# Mutational analysis of an antibody Fv against an OmpA-like domain

The target was an OmpA-like domain-containing protein from Pseudomonadota, represented by a sequence that may cover only one domain. Its binding site comprised the C-terminal strand, the neighbouring N-terminal helix, and an adjoining surface of loops and helices.

Target sequence: MTPTGRTRIDNTLAELKSSGIRLRSISIVGHTDPIGSLEFNQRLSVARANSVRDYLVAQGVPANIIQTEGRGPSELKVTEADCRAQGKAKNRTALIACYEPNRRVDIRAAGEQGG

Starting Fv: VH: QVQLVQSGAEVKKPGSSVKVSCKASGGISRFSGIGWVRQAPGQGLEWVGSVSLSDGTANYARKFQGRVTITADKSSNIAYMELTSLRFEDTAVYYCARLPPVIEITVPYPPPGYIAVWGQGTTVTVSS VL: QSALTQPPSASGSPGQSVTISCTGTYNDPGFGNYVSWYQQHAGKVPKLMIFEGDQRASGVPDRFSGSKSGNTASLTVSGLQAEDEADYYCSSFDINREVDVFGGGTKLTVL

In silico complex, binder last:
């Protein structure tokens, strides 16, 4: 997990605590870019989601409200067509860079707050 | 305690626009959203749309798509609903409501790596 | 033990072809799409030959090729030359360990 991702999680958890928000459910979905085999990417996306879950648990989030899933490359933010339209698919290195938004874990949580 | 205060009543002609404000005060979180619901005379409640206070993302009920714009000013905690091309059937009471907090985080990952550039190496010898 | 299995040695005569295999410790589907191959002459630093399974690094002759079949990556050296005598290492991401790993290396001898 990158320092950027760790920082985003840490800052958000601190803000939730200071805001008095209690987390009720958390969905963690791993994603990949479309490079490589579907089967490898499916397993990678699951591993990514589980790594993020483990980090949240280490930070004190109850494991029983967390669900993880891997979706491989099935939900791309940026497609090859998008990259070609932007002139960012001229070679494999450029395409891999263009695919950066696809390589992610999405965390969606539902909370509750008094008042 | 959270309190929502809306702008005052309006009288509009067909074809015009209305913009209603909703100011949130108290302990409203940026993770919360503001939803808009209307109720025509003698009718039930009808969902109009919502906006996230975290990133300004709006969602609209299909019936209003293209005529409604819902925005938020995160610095002041004011949400706005603007409805254009008004018709007689738009006569209603328009309510704002606080939505439960929703948290979204994206954790980025690097591409697969390889080593194109190497240092020359440093020999370390351990001897007695 | 290395997490990637390579034969400890391989040999061929000038002009022939030699293939070096690289297999994960576990049968991992999709293995080989992110495999890199490195050449190391005695006393020299490693040199990237193949990346992402089958892409030749800049300046690498086209007689070096990478391929994959199922869970095994292969480096093929065709038109074997005396200067190809070196150690060859594969590298790949190990999902189970969540890190990149190297193979044990293959000593290629040109007869």
């Amino acid at each position: 997990m990158t320092p950027t991702g760790r920082t985003r999680i840490d800052n958000t958890l601190a803000e939730l605590k200071s805001s008095g928000i209690r987390l009720r459910s958390i969905s963690i979905v791993g994603h990949t870019d479309p490079i490589g085999s579907l089967e490898f990417n499916q397993r990678l996306s699951v591993a990514r989601a589980n790594s993020v879950r483990d980090y949240l648990v280490a930070q004190g989030v109850p494991a029983n409200i967390i669900q993880t899933e891997g979706r491989g490359p099935s939900e791309l933010k940026v497609t090859e067509a998008d990259c070609r339209a932007q002139g960012k698919a001229k070679n494999r290195t450029a395409l891999i860079a263009c695919y950066e938004p696809n390589r992610r874990v999405d965390i969606r949580a539902a909370g509750e707050q008094g008042g | 305690q959270v309190q929502l205060v809306q702008s005052g009543a309006e009288v509009k002609k067909p074809g015009s626009s209305v913009k209603v404000s909703c100011k949130a005060s108290g302990g409203i979180s940026r993770f919360s959203g503001i939803g808009w619901v209307r109720q025509a005379p003698g009718q039930g409640l009808e969902w109009v749309g919502s906006v996230s206070l975290s990133d300004g993302t709006a969602n609209y009920a299909r019936k209003f798509q293209g005529r409604v714009t819902i925005t938020a000013d995160k610095s002041s905690n004011i949400a706005y609903m603007e409805l254009t091309s008004l018709r007689f059937e738009d006569t209603a009471v328009y309510y704002c409501a606080r939505l439960p907090p929703v948290i979204e985080i994206t954790v980025p990952y690097p591409p697969p790596g390889y080593i194109a550039v190497w240092g020359q190496g440093t020999t370390v010898t351990v001897s007695s | 033990q290395s997490a990637l299995t390579q034969p400890p040695s391989a040999s061929g005569s000038p002009g022939q072809s030699v293939t070096i295999s690289c297999t994960g410790t576990y049968n991992d589907p999709g293995f080989g799409n992110y495999v890199s191959w490195y050449q190391q002459h005695a006393g020299k630093v490693p040199k990237l030959m193949i990346f992402e399974g089958d892409q030749r690094a800049s300046g690498v002759p086209d007689r070096f090729s990478g391929s994959k079949s199922g869970n095994t990556a292969s480096l093929t050296v065709s038109g074997l030359q005396a200067e190809d005598e070196a150690d060859y290492y594969c590298s790949s991401f190990d999902i189970n360990r969540e890190v990149d790993v190297f193979g044990g290396g293959t000593k290629l001898t040109v007869l």

All structures and binding outcomes described here were computed, and none was measured. Numbering is sequential along each chain and follows no antibody scheme. Binder residues carry the prefix VH or VL, and unprefixed residues belong to the target. At each step, a script mutated the best design so far, termed the working design.

In the starting model, CDR-H3 ran alongside the target strand, pairing with its backbone between R103 and G111. CDR-H1 lay against the N-terminal helix, while VL met the surfaces around F40 and R92.

## 1. VH R98S + VH P101R + VH Y109K

The predicted affinity of the VH R98S + VH P101R + VH Y109K variant sank far below that of the starting design. Originally, VH R98 hydrogen-bonded to the Q113 backbone, VH P101 rested against I21, G111 and E112, and VH Y109 lay among M1, R48, R103, R104 and V105. The variant could not be placed reliably and was discarded. A lysine amid those arginines was plausibly repelled, although no single mutation could be blamed.

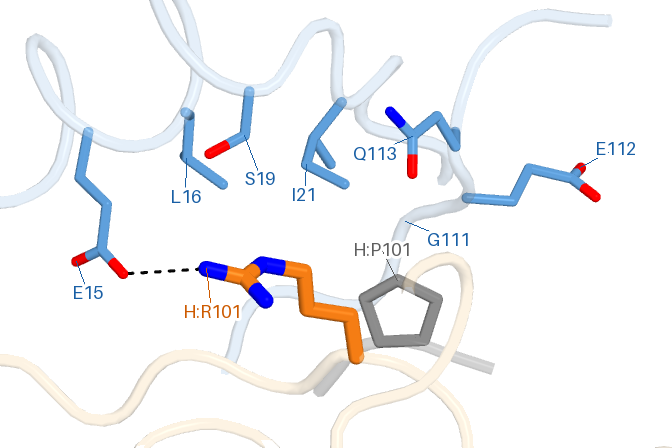
VH P101R is shown near target I21, G111 and E112, with the old side chain gray, the new one orange and target residues blue. Each close-up shows one of several predicted models, with close polar atoms joined by dashes; the description keeps to bonds found in a majority of the models.

## 2. VH V107Y + VH P108D

Computed against the working design, VH V107Y + VH P108D was strongly negative for binding. VH V107 had contacted M1 and I9 while pairing with the V105 backbone, and VH P108 had touched T4 and hydrogen-bonded through its backbone to T2. No dependable complex emerged. Tyrosine may have been too large for the space between helix and strand, though the aspartate could also have contributed.

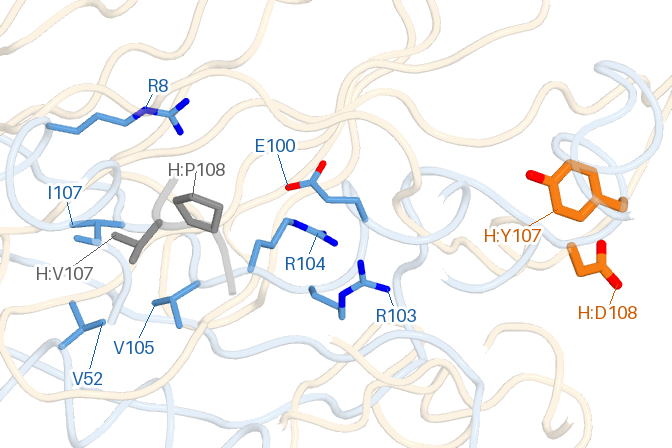
VH V107Y + VH P108D is overlaid on the earlier design's pose, near target R8, V52, R104 and V105.

## 3. VH P101G + VH P111D

Introduced into this binder, VH P101G + VH P111D was a major setback for predicted binding. The prolines had flanked the paired segment, with VH P101 against I21 and G111, and VH P111 against I96 and R103. Their replacement left the binding mode unresolved, perhaps because it removed both nonpolar contact and the rigidity that shaped this long loop.

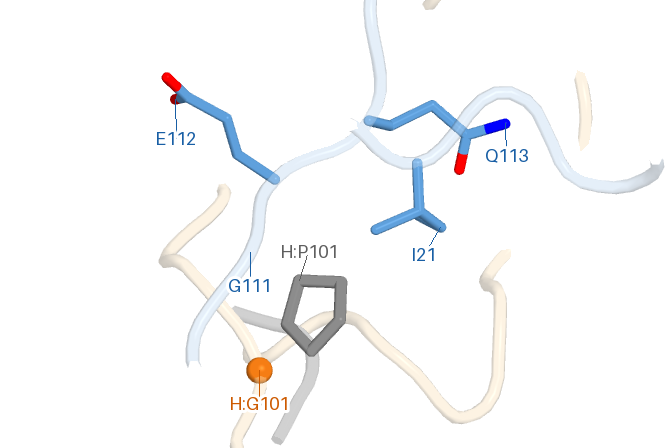
VH P101G is shown beside target I21, G111, E112 and Q113.

## 4. VH I103Y + VH Y109E

With VH I103Y + VH Y109E, modelled affinity fell far below that of the working design. VH I103 had made hydrophobic contact with L16 and A109, and VH Y109 had lain against R48, R103 and R104. The variant's contacts could not be assigned with confidence. Glutamate might seem suited to these arginines, but any attraction apparently failed to offset losing the ring, enlarging VH I103, or both.

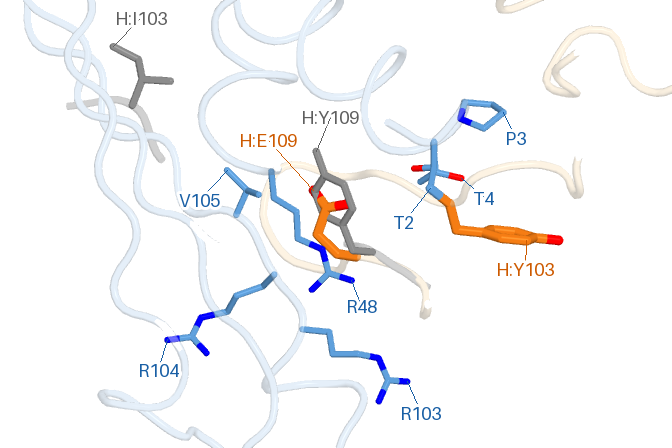
VH Y109E + VH I103Y is shown with target R48, R103, R104 and V105.

## 5. VH I103W + VH P111N

The computed comparison of VH I103W + VH P111N with the working design was strongly unfavorable for binding. Neither the VH I103 contact with L16 and A109 nor the VH P111 contact with I96 and R103 had a reliably modelled replacement. Tryptophan may have crowded the groove between helix and strand, while asparagine may have loosened the loop. The starting sequence remained the working design.

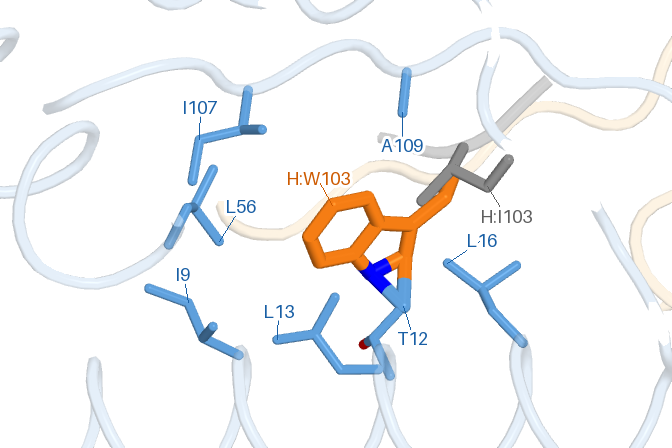
VH I103W is shown among target T12, L13, L16 and A109.

## 6. VH V107I + VL N33D

Introducing VH V107I + VL N33D was an improvement for predicted binding, and both mutations were carried forward. VH I107 kept the backbone pairing with V105 and contacted G5, I9 and V52, where valine had contacted M1 and I9. VL D33 retained the asparagine's contact with G36 and added hydrogen bonds to the side chain and backbone of S37. Elsewhere, VH Y109 reached T2, and VH G27 lost its hydrogen bond to Q113. Fuller hydrophobic packing and a better hydrogen-bond acceptor near the start of a helix were both plausible sources of the gain.

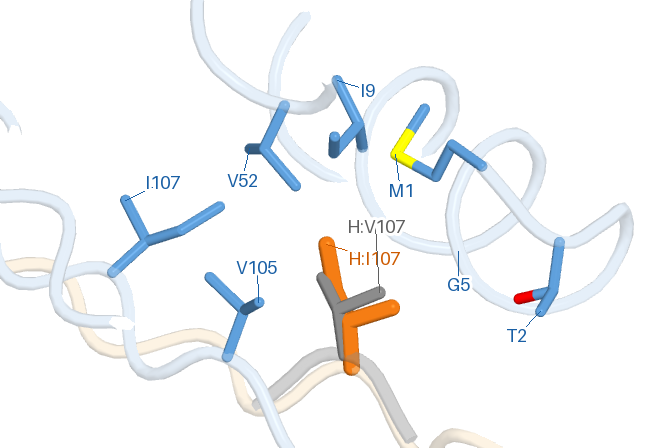
VH V107I is shown among target G5, I9, V52 and V105.

## 7. VH S32Y + VH P108Y + VH Y114R

The predicted affinity of the VH S32Y + VH P108Y + VH Y114R variant rose above that of the working design, which it replaced. VH Y32 reached I21, whereas serine had made no persistent contact. VH Y108 lay against target P101 and R104, exchanging the proline's contacts with T4 and R8. VH R114 grazed I96, where tyrosine had lacked a steady partner, and VH Y109 lost T2. The new aromatic rings probably covered more target surface, but their contributions were not isolated.

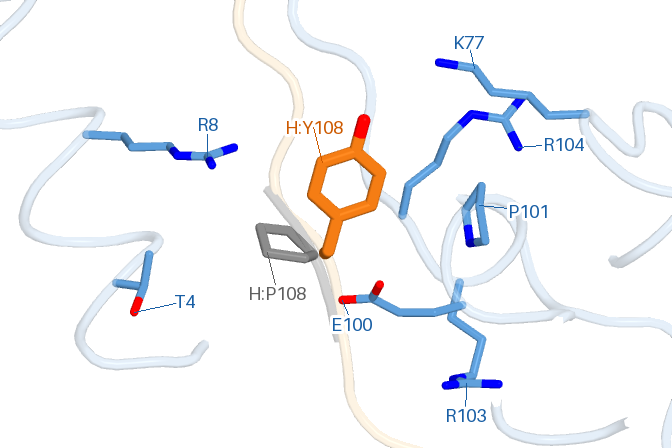
VH P108Y is shown with target T4, R8, P101 and R104.

## 8. VH I103R + VL Y34W

Relative to the working design, the computed effect of VH I103R + VL Y34W on binding was sharply negative. VH I103 had sat among L16, L23 and A109, while VL Y34 had contacted F40 and hydrogen-bonded to the I35 backbone. The prediction yielded no trustworthy arrangement. Placing a charge in the hydrophobic groove was a likely cause, although the larger VL ring could not be excluded.

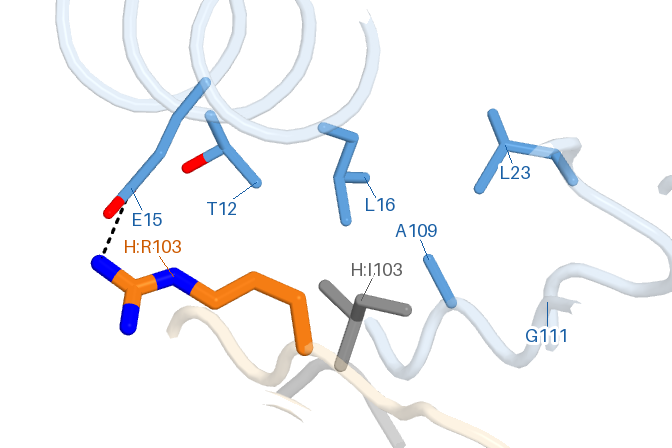
VH I103R is shown among target L16, L23 and A109.

## 9. VH R98L + VL F93R

In this binder, VH R98L + VL F93R was a setback for modelled binding. VH L98 lost the arginine's marginal contact with Q113, and VL R93 settled against F40, where phenylalanine had only brushed L44. CDR-L1 gained contacts with I35, S37 and F40, but VL D28 lost its salt bridge to R43, and VL D33 lost its G36 contact and its bond to the S37 backbone. These losses may have outweighed the new packing.

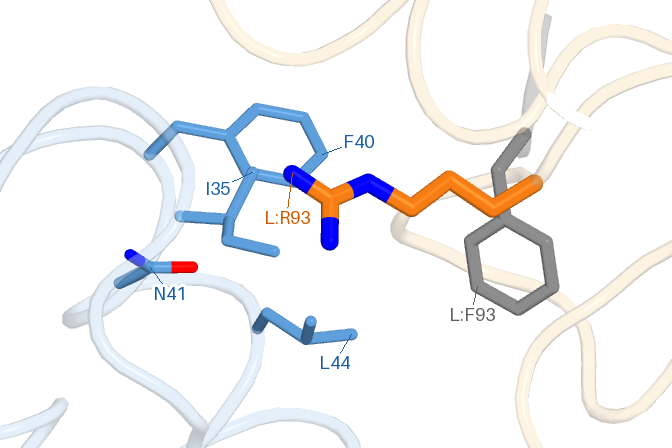
VL F93R is shown near target I35, F40, N41 and L44.

## 10. VH I103T + VH I107D

The expected affinity of the VH I103T + VH I107D variant dropped far below that of the working design. VH I103 had engaged L16, L23 and A109, and VH I107 had engaged M1, G5 and I9. With both made polar, no convincing complex was obtained. Because both replacements could in principle still pair through their backbones, the result suggested that strand pairing needed support from hydrophobic side chains.

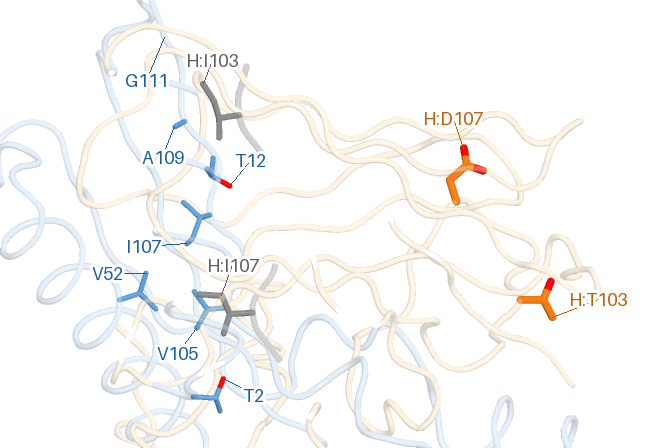
VH I107D + VH I103T is superimposed on the earlier design's pose, with target V52, V105, I107 and A109.

## 11. VL G30P + VL Y34F

Computed against the working design, VL G30P + VL Y34F was positive for binding, and the pair was retained. VL P30 rested on E39 and F40, where glycine had only skimmed S37 and F40. VL F34 gave up the tyrosine's hydrogen bond to the I35 backbone but fitted against I35, G36 and F40. VL P29 also gained contact with R43. A stiffer loop, closer nonpolar packing around F40, or both could explain the improvement.

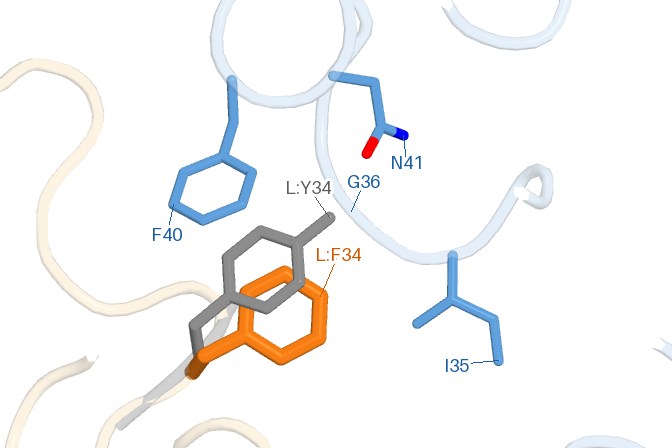
VL Y34F is shown beside target I35, G36, F40 and N41.

## 12. VH I105V + VL P29S + VL D33L

Once introduced, VH I105V + VL P29S + VL D33L set predicted binding back. VH V105 preserved the isoleucine's contacts with T12 and target I107, including the backbone pairing. VL S29 lost the proline's contact with R43 and scarcely reached E39. VL L33 still touched G36 but could not form the aspartate's hydrogen bonds to S37. The visible losses thus lay in VL, though a cost from the smaller valine remained possible.

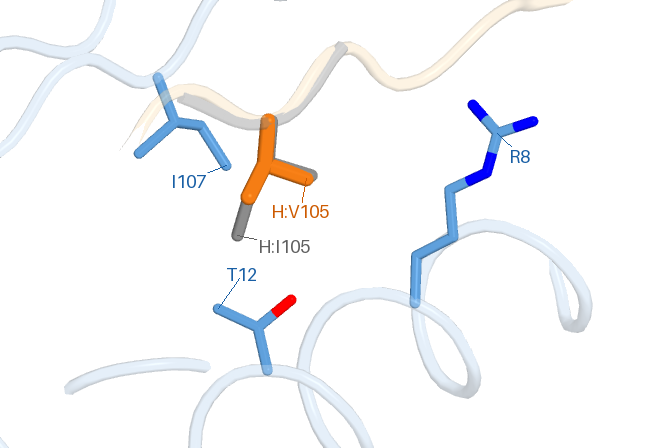
VH I105V is shown with target R8, T12 and I107.

## 13. VH R30Y + VL F93N

For VH R30Y + VL F93N, predicted affinity sank far below that of the working design. VH Y30 still contacted E15, but a hydrogen bond replaced the arginine's salt bridge. VL N93 lost the phenylalanine's faint contacts with F40 and L44. Although VH Y109 gained T2 and VL F34 gained L44, CDR-L1 shed contacts with G36, E39 and R43, and VH R114 approached the like-charged R92. Poorer electrostatics and a disturbed VL surface may both have contributed.

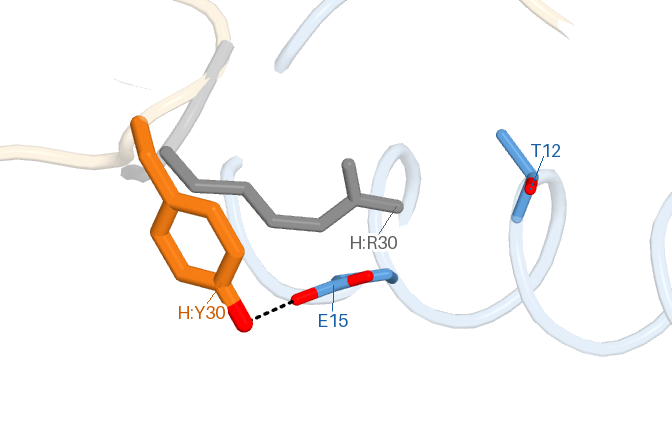
VH R30Y is shown beside target T12 and E15.

## 14. VH F31W + VL E98Q

The computed outcome of VH F31W + VL E98Q was essentially flat for binding, leaving the working design unchanged. VH W31 kept the phenylalanine's contacts with E15, L16 and I21, lost T12, and added a hydrogen bond to E15. VL Q98 bonded to the backbone of A47, whereas glutamate had bonded to that of M1. These exchanges were presumably either minor or mutually compensating.

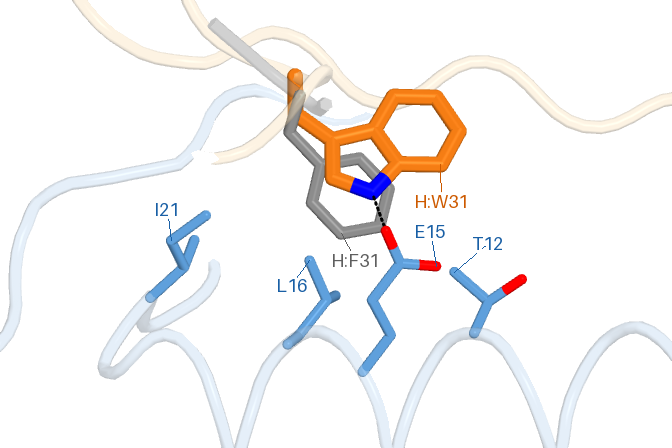
VH F31W is shown against target T12, E15, L16 and I21.

## 15. VH R98H + VH E104Y + VH Y109D

Introduced together, VH R98H + VH E104Y + VH Y109D were a severe setback for predicted binding. VH R98 had only grazed Q113, but VH E104 had formed a salt bridge with R108, and VH Y109 had contacted R48, R103, R104 and V105. The variant's position on the target was uncertain. Loss of the salt bridge or of the ring at VH 109 seemed the likeliest explanation.

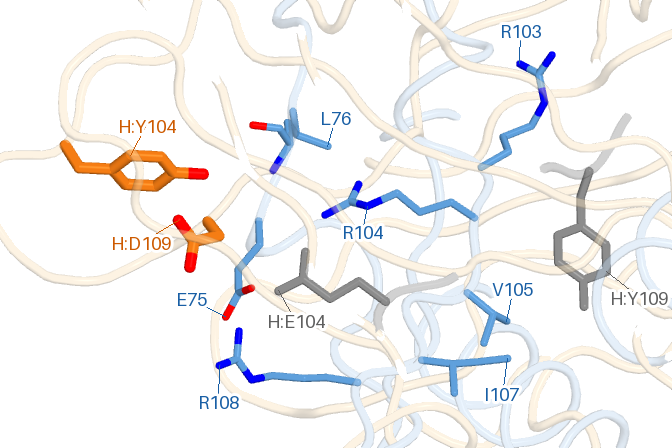
VH Y109D + VH E104Y is laid onto the earlier design's pose, near target R103, R104, V105 and R108.

## 16. VH S54I + VL P30D

The modelled affinity of the VH S54I + VL P30D variant fell below that of the working design. Neither residue at VH 54 engaged the target consistently. VL D30 kept contact with F40 and hydrogen-bonded to S37 and the F40 backbone, but it placed a negative charge beside E39, where proline had rested. VL P29 also lost R43. Repulsion and greater loop flexibility may have cost more than the hydrogen bonds returned.

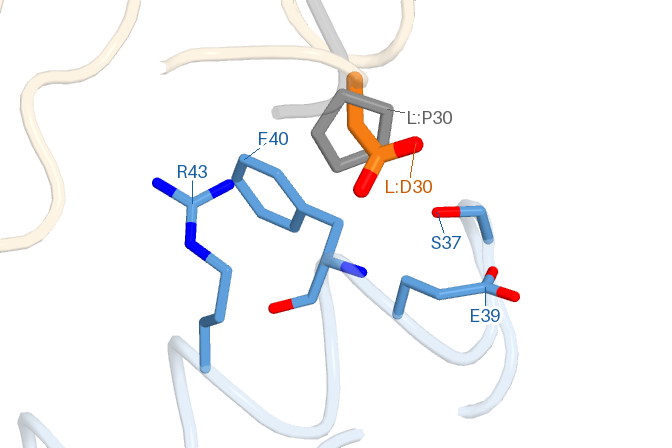
VL P30D is shown with target S37, E39, F40 and R43.

## 17. VH S29T + VH Y109S + VL F34P

Compared with the working design, VH S29T + VH Y109S + VL F34P was computed to be strongly negative for binding. VH T29, like serine, only brushed S19 and I21. VH S109 retained its backbone bonds to R103 and contact with R48, but lost the ring's packing against R103, R104 and V105. VL P34 kept F40 but lost I35 and G36. Elsewhere, the VH P110 backbone gained a bond to R48, while VL P29 lost R43 and VL E98 lost its bond to M1. Removing the aromatic rings probably accounted for much of the decline.

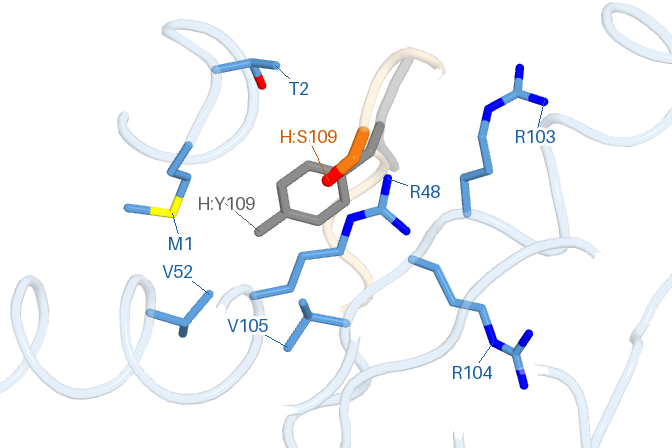
VH Y109S is shown among target R48, R103, R104 and V105.

## The final design and the target's preferences

The best design emerged from step 11 and carried VH S32Y + VH V107I + VH P108Y + VH Y114R + VL G30P + VL N33D + VL Y34F. Its predicted binding was far better than that of the starting Fv, and its interface was modelled with moderate confidence.

Final Fv: VH: QVQLVQSGAEVKKPGSSVKVSCKASGGISRFYGIGWVRQAPGQGLEWVGSVSLSDGTANYARKFQGRVTITADKSSNIAYMELTSLRFEDTAVYYCARLPPVIEITIYYPPPGRIAVWGQGTTVTVSS VL: QSALTQPPSASGSPGQSVTISCTGTYNDPPFGDFVSWYQQHAGKVPKLMIFEGDQRASGVPDRFSGSKSGNTASLTVSGLQAEDEADYYCSSFDINREVDVFGGGTKLTVL

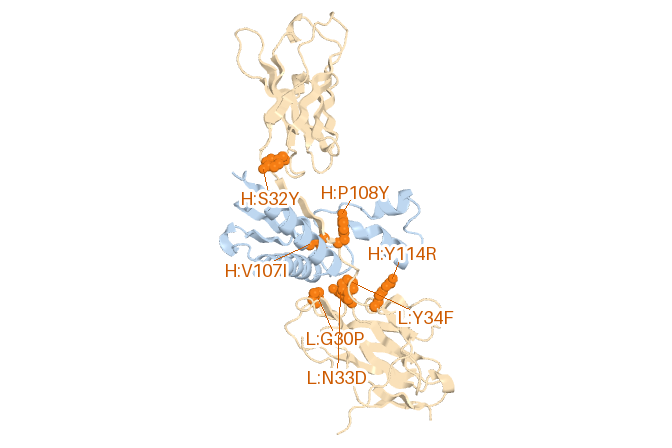
The final complex is shown with the target pale blue, the binder pale orange and side chains that differ from the start as orange spheres.

Because every step combined mutations, preferences at individual positions remained inferences. The predictions favored a CDR-H3 paired with the target strand through VH 101, 103, 105, 107 and 109, with isoleucines at VH 103, 105 and 107 facing the N-terminal helix. Around this core, they favored prolines at VH 101 and 111, an acid at VH 104 opposite R108, and tyrosines at VH 108 and 109 against the arginine-rich surface. In CDR-H1, they favored a positive charge at VH 30 opposite E15 and aromatic rings at VH 31 and 32 near I21.

On VL, the predictions favored prolines at VL 29 and 30, aspartate at VL 33 beside S37, and phenylalanines at VL 34 and 93 near F40. They disfavored variants with aromatic, polar or charged residues at VH 103 or 107, small or charged residues at VH 109, or an acid next to target E39.